# Antibody Fv variants against a STAS/SEC14 domain-containing protein

The target was a STAS/SEC14 domain-containing protein from unclassified Roseateles.

Target sequence: MDWNQHGSFHLQWRGDVLVVRYEGVWNEVAARHLHRDAALLWARHPARWAMVGLFEAWEGATPETLKVWLDFFLDAVAHGLGAYAVAMPTALHASMAEGLRRETSKRVDRKDCADLADALQWLSELGYAS

Starting Fv, numbered sequentially along each chain: VH: EVKLLESGGGLVKPGGSLKLSCTASGIKFRYSFMSWVRQIPEKRLEWVASISALSSTYYPDSVAGRFTISRDNVRNILYLQMSSLRSEDTALYYCARDPSLIYWGQGTLVTVSS VL: DIVMTQAAFSNPVTLGTSASISCRSTKSLSNRNDLNGFYWYLQKPGQSPQLLIYQLTERFSGVPNRFSSSGSGTDFTLRISRVEAEDVGVYYCAQDNNYRWTFGGGTKLEIK

Structure prediction before any mutation:
């Protein structure tokens, strides 16, 4: 088992919106670290909030990564996540995460957006300040 | 308002078994990542098990194969099944909410002695 | 696994003065994601551990700004300015890379 993180991320609040930028080819270690770091951020932000996933520099993920991302998403929903906007660079990238897309769509307002500006505009229409 | 309460500790002989419980309130337990951490009294802390909302489990080598973490999402109870117990497993066992161990219980004492 | 080492701090400190607590890791923690897994916990007498610092430098909710934390590579320091009576306890550094927690041995802070 590879214990090193493959892939990277950046997290930033913009008002009530947690912006996540994804980079590289991911293993499950990266997803666990994302969950660890994001949970500390939303623990300090108990109100209803939204998330943006920016995948422009993302290059794929192992199947184990997708399972850990689902744990992350379910925990986020339990802690106030109400909407999720996703910007994928291509349809191929979107197809890699179709199972996660299906699960997220069942639980929150979800939209595929062109970029961060498009995502923030949509979330503003739903009442999330950024 | 978050309460984590451990129980099930006691005295057990080497090679024996014991099952610990942690009842949880004030958190959304079904979706929580939960951990067990033990402490030799007034000494070091040692992580011993974690379980995700989807029941993925994680253990250090020191307890792998001997301890099993599990959860009951209906009753909001976290469990630690311990077997093949050794004197070095003597400790105060805490349950804690992960990631980042923000909330801790008060602990339940396990003593392994002949 | 990553071993976290703390020197025991057995000398009492004078109320109102500064204290520093050192921690060393066996793995160099130089990238941001590794450093984001670095913590300080305080265990006051008779209590469970409580989160003090996360992500190396961030104070948890309710922790006063007289607590600060820094470091990189293998060397990390918690600094407490103007030590108060309620700061008495054992301070643990900890790391959580891939949910494989390891803790330092703890450094006891006592007031003269």
């Amino acid at each position: 088992m590879d214990w090193n993180q493959h892939g990277s991320f950046h997290l930033q609040w913009r008002g009530d919106v947690l912006v996540v930028r994804y980079e590289g080819v991911w293993n499950e270690v990266a997803a666990r670290h994302l969950h660890r770091d994001a949970a500390l951020l939303w623990a300090r932000h108990p109100a209803r909030w939204a998330m943006v996933g920016l995948f422009e520099a993302w290059e794929g993920a192992t199947p184990e990564t997708l399972k850990v991302w689902l744990d992350f998403f379910l925990d986020a929903v339990a802690h106030g996540l109400g909407a999720y906007a996703v910007a994928m660079p291509t349809a191929l990238h979107a197809s890699m995460a179709e199972g996660l897309r299906r699960e997220t769509s069942k639980r929150v307002d979800r939209k595929d957006c062109a970029d961060l500006a498009d995502a923030l505009q949509w979330l503003s229409e739903l009442g999330y300040a950024s | 308002e978050v309460k984590l309460l451990e129980s099930g500790g006691g005295l057990v002989k080497p090679g024996g078994s014991l099952k610990l419980s942690c009842t949880a309130s004030g958190i959304k337990f079904r979706y929580s990542f939960m951990s067990w951490v033990r402490q030799i009294p007034e000494k070091r802390l040692e992580w011993v098990a974690s379980i995700s909302a989807l029941s993925s489990t994680y253990y250090p080598d020191s307890v792998a194969g001997r301890f099993t973490i599990s959860r009951d999402n209906v009753r909001n109870i976290l469990y630690l099944q311990m077997s093949s117990l050794r004197s070095e497993d003597t400790a105060l066992y805490y349950c804690a909410r992960d990631p980042s161990l923000i909330y801790w219980g008060q602990g339940t004492l396990v003593t392994v002695s002949s | 696994d990553i071993v976290m080492t703390q020197a025991a701090f057995s000398n009492p400190v004078t109320l109102g003065t500064s204290a520093s607590i050192s921690c060393r890791s066996t793995k160099s923690l130089s990238n941001r994601n590794d450093l984001n897994g670095f913590y300080w916990y305080l265990q006051k007498p008779g209590q469970s551990p409580q989160l003090l610092i996360y992500q190396l430098t961030e104070r948890f909710s309710g922790v006063p700004n007289r607590f600060s934390s820094s470091g990189s590579g293998t060397d990390f320091t918690l600094r407490i300015s103007r030590v108060e009576a309620e700061d008495v306890g054992v301070y643990y550094c900890a790391q959580d890379n891939n949910y494989r927690w390891t803790f330092g041995g703890g450094t006891k802070l006592e007031i003269k």

Every structure and binding effect described here is a computational prediction, not a measurement.

1. The VH Y31V + VH S56K variant's predicted binding fell far below that of the parent, the starting design. VH Y31, in CDR-H1, had rested against target L74 and A78, while VH S56 had no regular partner. Valine may be too short for that hydrophobic patch, but the variant could not be placed reliably on the target, and neither replacement was isolated.

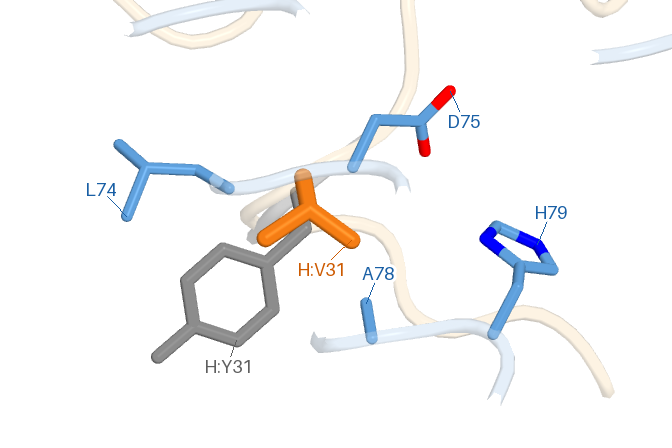
VH Y31V overlaid on the parent's pose near target L74 and A78, with the old side chain gray, the new one orange and target residues blue. These views use one predicted model apiece and draw its polar contacts as dashes; some don't hold up in repeat predictions, and the text doesn't count them.

2. Predicted affinity following VH L54V + VL S30L + VL N33E turned out higher, and this variant became the parent. In CDR-H2, VH V54 retained target L70 and the backbone hydrogen bond to target D71, while neighboring VH A53 took over contact with target L74. VL E33 kept its backbone bond to target R36 but lost target F9 and the hydrogen bond to target Q5. VL position 30 stayed off the interface. The contacts did not clearly explain the gain.

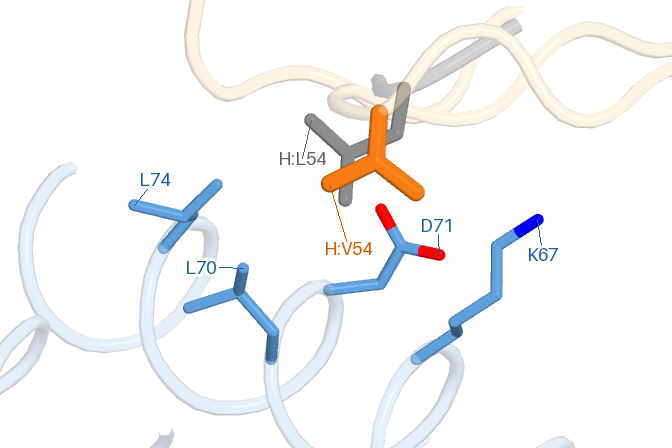
VH L54V beside target L70, D71 and L74.

3. Relative to the parent, VH Y31L + VH S100T weakened the predicted association. Leucine covered target L74, V77 and A78, as tyrosine had. In CDR-H3, threonine kept the serine's contact with target L40 and added target R36, which VL Y39 also reached. Nothing in these contacts accounted for the decline.

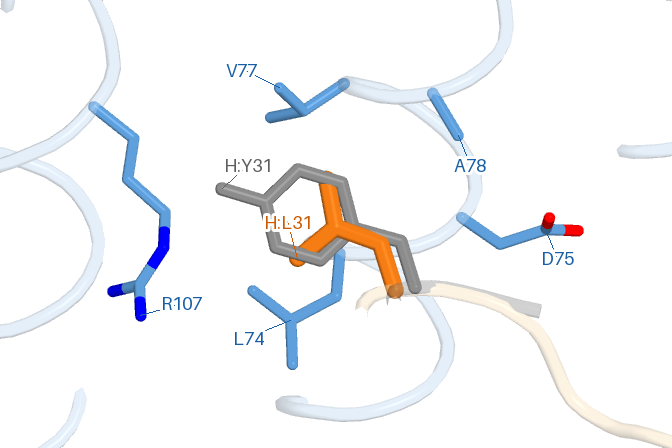
VH Y31L beside target L74, V77 and A78.

4. The VH Y31L + VH S100T + VL E58N variant was predicted to underperform the parent by a wide margin. No dependable binding geometry emerged. The only difference from variant 3 was the loss of a CDR-L2 acid that had no lasting hold on the target, so any role for VL E58 was presumably indirect.

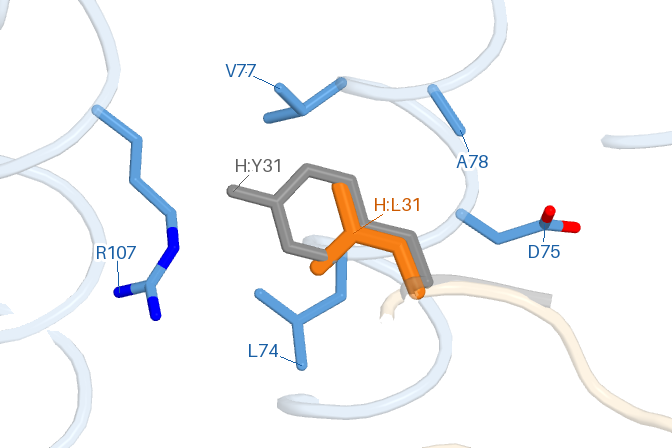
VH Y31L with target L74, V77 and A78.

5. Computed affinity after VH Y31F + VH S100D + VL Q55E was much lower. VH S100 and VL Q55 had both lain against target L40, and acids there would be costly to bury beside a leucine. That seemed a likelier cause than removing the hydroxyl of VH Y31, although the model was too uncertain to show new contacts.

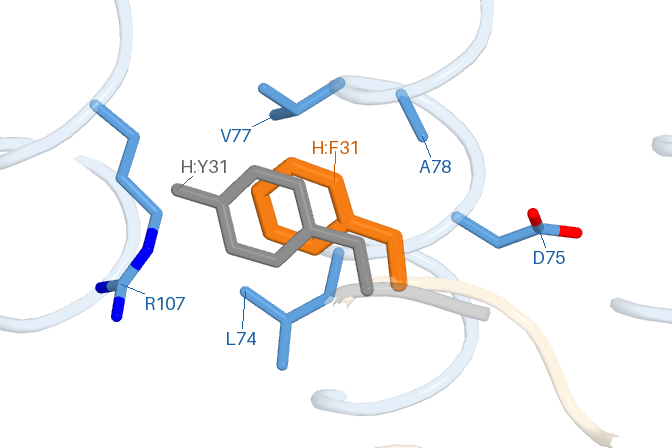
VH Y31F overlaid on the parent's pose near target L74, V77 and A78.

6. Compared with the parent, VH Y31H + VH S100I greatly weakened the modelled association. The smaller, more polar histidine held target L74 but let go of V77 and A78. Isoleucine touched target R36 and L40, while VL N97 lost hydrogen bonds to target H33 and R36. Poorer coverage of the hydrophobic patch and disturbance of CDR-L3 could both have contributed.

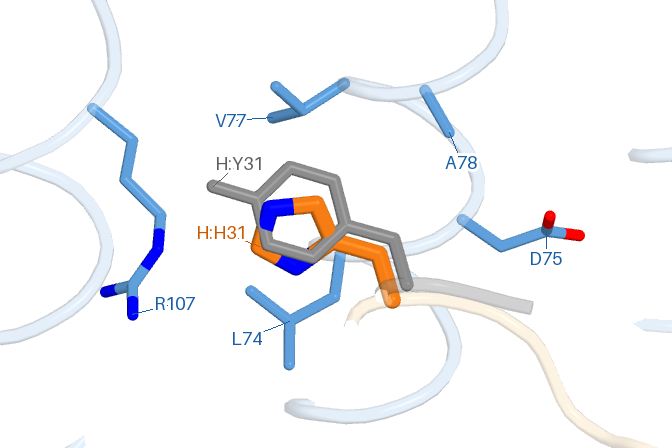
VH Y31H beside target L74, V77 and A78.

7. The VH K28A + VH S55G + VL L29F variant outperformed the parent in predicted binding and replaced it. Alanine preserved the lysine's contact with target A78, suggesting that a long, charged side chain was unnecessary at this CDR-H1 position. The other two sites did not engage the target before or after. They may have influenced loop shape, but the source of the gain remained unresolved.

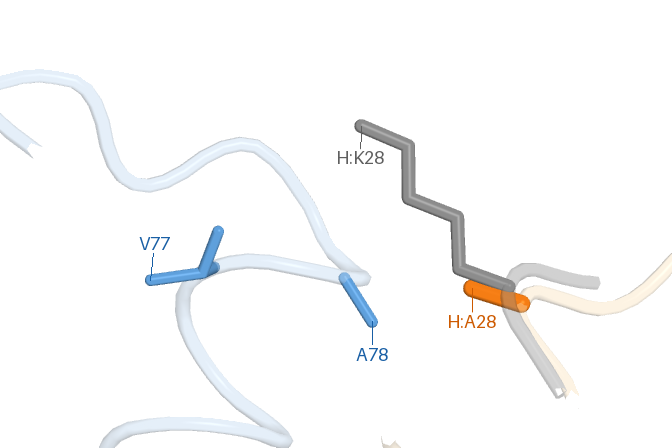
VH K28A next to target V77 and A78.

8. Predicted affinity following VH P99R + VL N98D was essentially unchanged, and the parent was kept. Arginine lay against target H35 and R36, as proline had, while VL position 98 switched from target W3 to R32. VH R97 and VH D98 gained hydrogen bonds to target H79. However, the VH R97 salt bridge to target D75 disappeared, along with the VL D96 backbone bond to target R36 and the VH Y31 contact with target A78. Gains and losses may have cancelled.

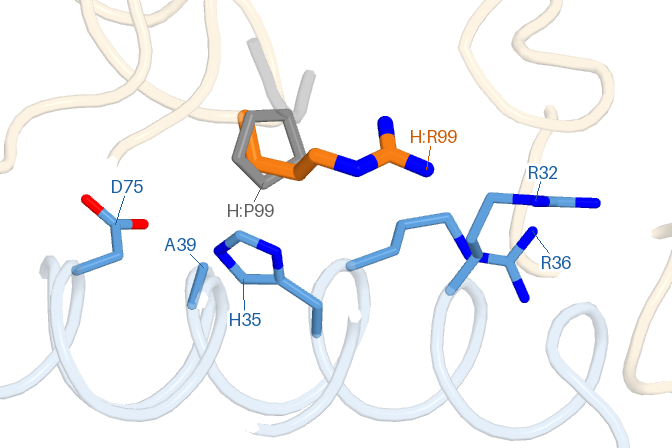
VH P99R near target H35 and R36.

9. Against the parent, VH Y58L + VL N98Y sharply weakened the predicted association. VH Y58 had only grazed target V68, and VL N98 had sat against target W3. A bulky ring might have crowded that part of CDR-L3, but without a credible model of the complex this remained conjecture.

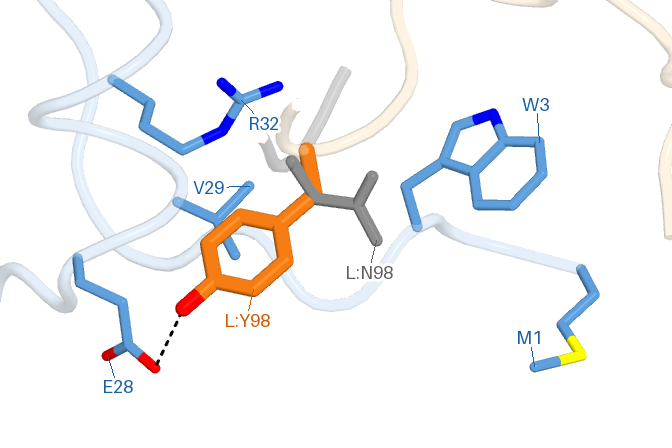
VL N98Y with target W3, V29 and R32.

10. The VL E33R + VL N36S + VL Y54I variant's expected binding was far poorer than the parent's. Its position on the target was unresolved. The replacements put a positive charge near target R36, shortened the CDR-L1 asparagine that had hydrogen-bonded to target D37, and removed a framework tyrosine that had covered target L40 and bonded to R44. Any of these could have hurt.

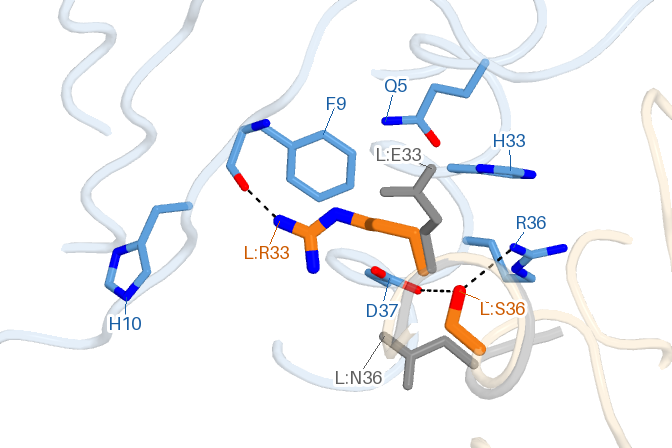
VL E33R + VL N36S near target Q5, R36 and D37.

11. Computed affinity following VH Y31L + VH S100T came out higher, and the pair was carried forward. Leucine again covered target L74, V77 and A78, and threonine reached target R36 as well as L40. VH F33, S52 and R97 gained contact with target H35, D71 and H79, respectively. Losses included the VH R97 salt bridge to target D75 and the VL Q55 contact with target L40. The same pair had lost ground in variant 3, so its effect may have depended on the replacements from variant 7, or reflected variability in the predictions.

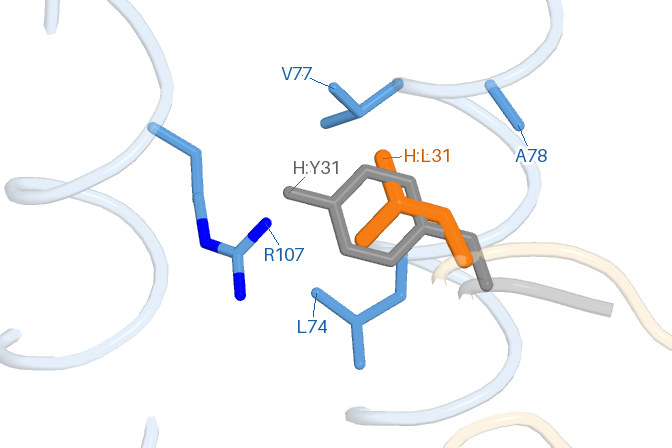
VH Y31L against target L74, V77 and A78.

12. Relative to the new parent, VH V54G + VL E33D + VL D34E markedly weakened the predicted association. Glycine gave up target L70 and hardly met D71, and the backbone bonds from VH positions 53 and 54 to target D71 both vanished. VL D33 gained a hydrogen bond to target Q5, VL position 34 remained unengaged, and the VH R97 salt bridge to target D75 returned. Those gains apparently could not offset a looser CDR-H2.

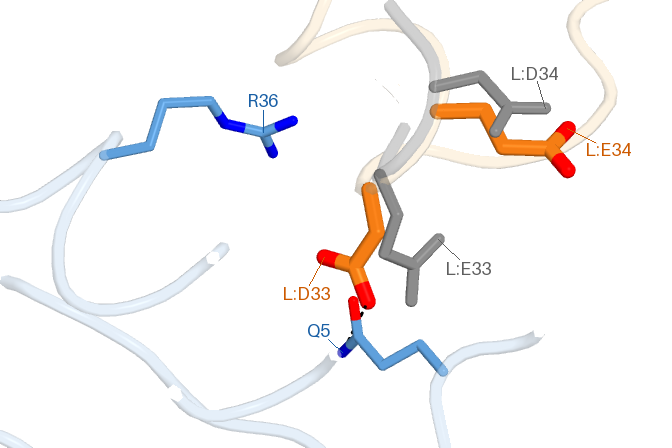
VL E33D + VL D34E with target Q5 and R36.

13. The VL F60V + VL D96E variant was predicted to bind far less well than the parent. VL F60, in CDR-L2, had lain across target A43 and R44, while VL D96, in CDR-L3, had touched target R36 and bonded to it through the backbone. No trustworthy arrangement was found. Losing the ring or lengthening the acid could each have spoiled the fit.

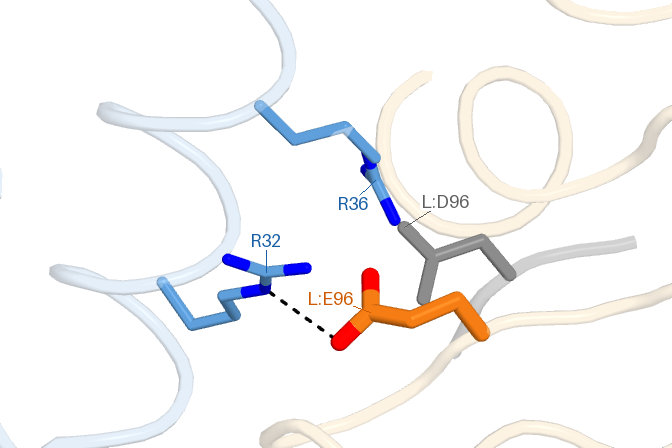
VL D96E near target R32 and R36.

14. Modelled affinity after VH L31P + VH S32R + VL F60L was much lower. Proline abandoned target L74 and V77 and only brushed A78. Arginine hydrogen-bonded to target H79 and the A78 backbone, where serine had made little contact, but VL L60 no longer held target A43 or R44. The new polar bonds seemed a poor exchange for nonpolar contact at both sites.

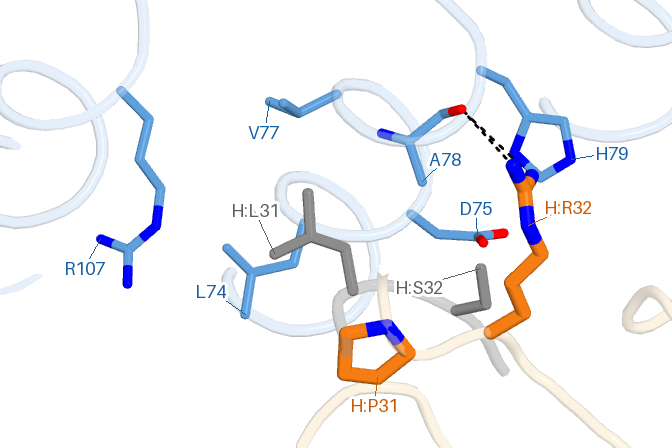
VH L31P + VH S32R beside target L74, V77, A78 and H79.

15. Compared with the parent, VL Y54E + VL F60V strongly weakened the computed association. Glutamate still touched target L40 but lost the tyrosine's contact and hydrogen bond with target R44, despite its complementary charge. Valine disengaged from target A43 and R44, and several VH contacts also lapsed. This patch appeared to prefer broad aromatic surfaces.

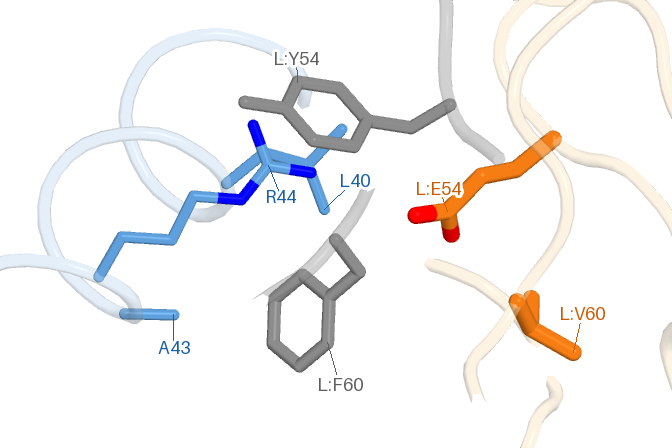
VL Y54E + VL F60V near target L40, A43 and R44.

16. The VH L31W + VH V54H variant trailed far behind the parent in predicted binding. The aliphatic residues it replaced had covered the target helix from L70 to A78. Larger rings may have crowded that surface or displaced the backbone bond to target D71, but the complex was too poorly defined to tell.

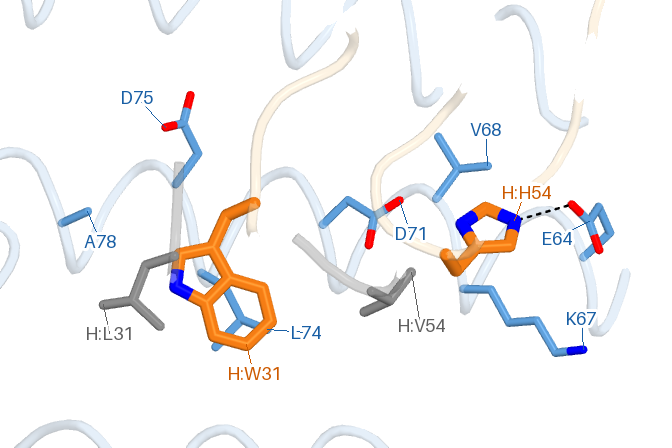
VH L31W + VH V54H with target D71, L74 and A78.

17. Predicted affinity following VH R30E + VL N97D rose, and both replacements were kept. VH R30 had sat near target R107, so glutamate probably relieved repulsion, although it formed no persistent contact itself. VL D97 preserved the hydrogen bond to target H33. Nearby, VL D96 gained a salt bridge to target R36 and VL Y99 met target H35, while VL E33 left target Q5 and VL N98 lost its backbone bond to target H33. Added negative charge plausibly suited these basic surroundings, though neither replacement was tried alone.

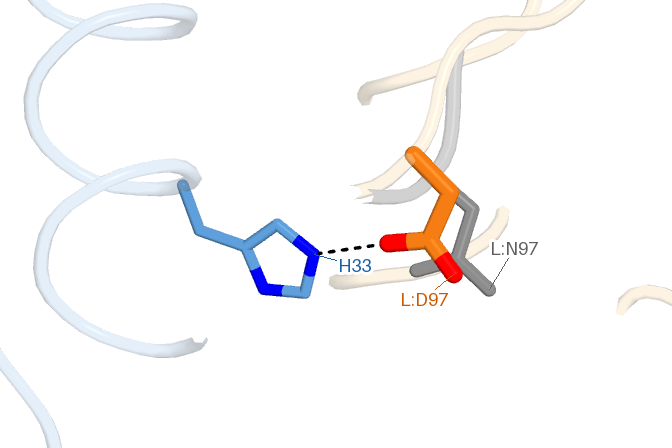
VL N97D beside target H33.

Variant 17 was the best design overall, with a confidently modelled interface and far stronger predicted binding than the start. It carried VH K28A + R30E + Y31L + L54V + S55G + S100T and VL L29F + S30L + N33E + N97D.

Final Fv: VH: EVKLLESGGGLVKPGGSLKLSCTASGIAFELSFMSWVRQIPEKRLEWVASISAVGSTYYPDSVAGRFTISRDNVRNILYLQMSSLRSEDTALYYCARDPTLIYWGQGTLVTVSS VL: DIVMTQAAFSNPVTLGTSASISCRSTKSFLNREDLNGFYWYLQKPGQSPQLLIYQLTERFSGVPNRFSSSGSGTDFTLRISRVEAEDVGVYYCAQDDNYRWTFGGGTKLEIK

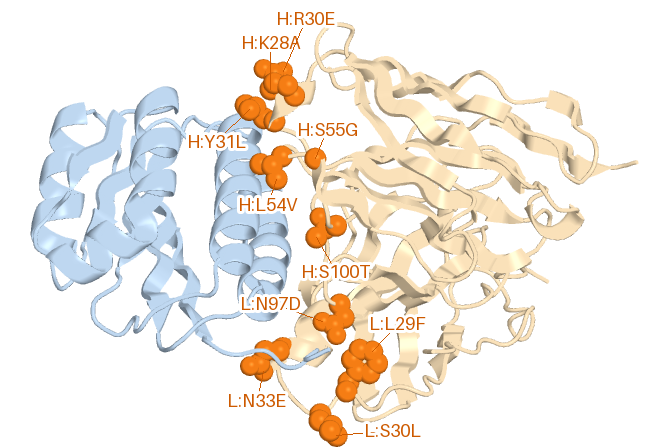
The final complex, with the target pale blue, the binder pale orange and side chains that differ from the start as orange spheres.

The predictions favored a binder spanning two helical target surfaces, although replacements were always combined and single-position preferences remain inferences. Along target L70 to A78, they favored leucine or tyrosine at VH 31, a compact aliphatic residue at VH 54, and CDR-H2 hydrogen bonds to target D71. Around target L40, A43 and R44, they favored aromatics at VL 54 and 60 and a small, uncharged residue at VH 100. Facing target H33, R36 and D37, they favored aspartates at VL 96 and 97, a backbone bond from VL 33 and asparagine at VL 36.

Changes to avoid, on the same predictions, were glycine at VH 54, proline or polar histidine at VH 31, acids against target L40, loss of the VL aromatics, and probably positive charge near target R107. New hydrogen bonds or salt bridges did not rescue variants that gave up nonpolar contact.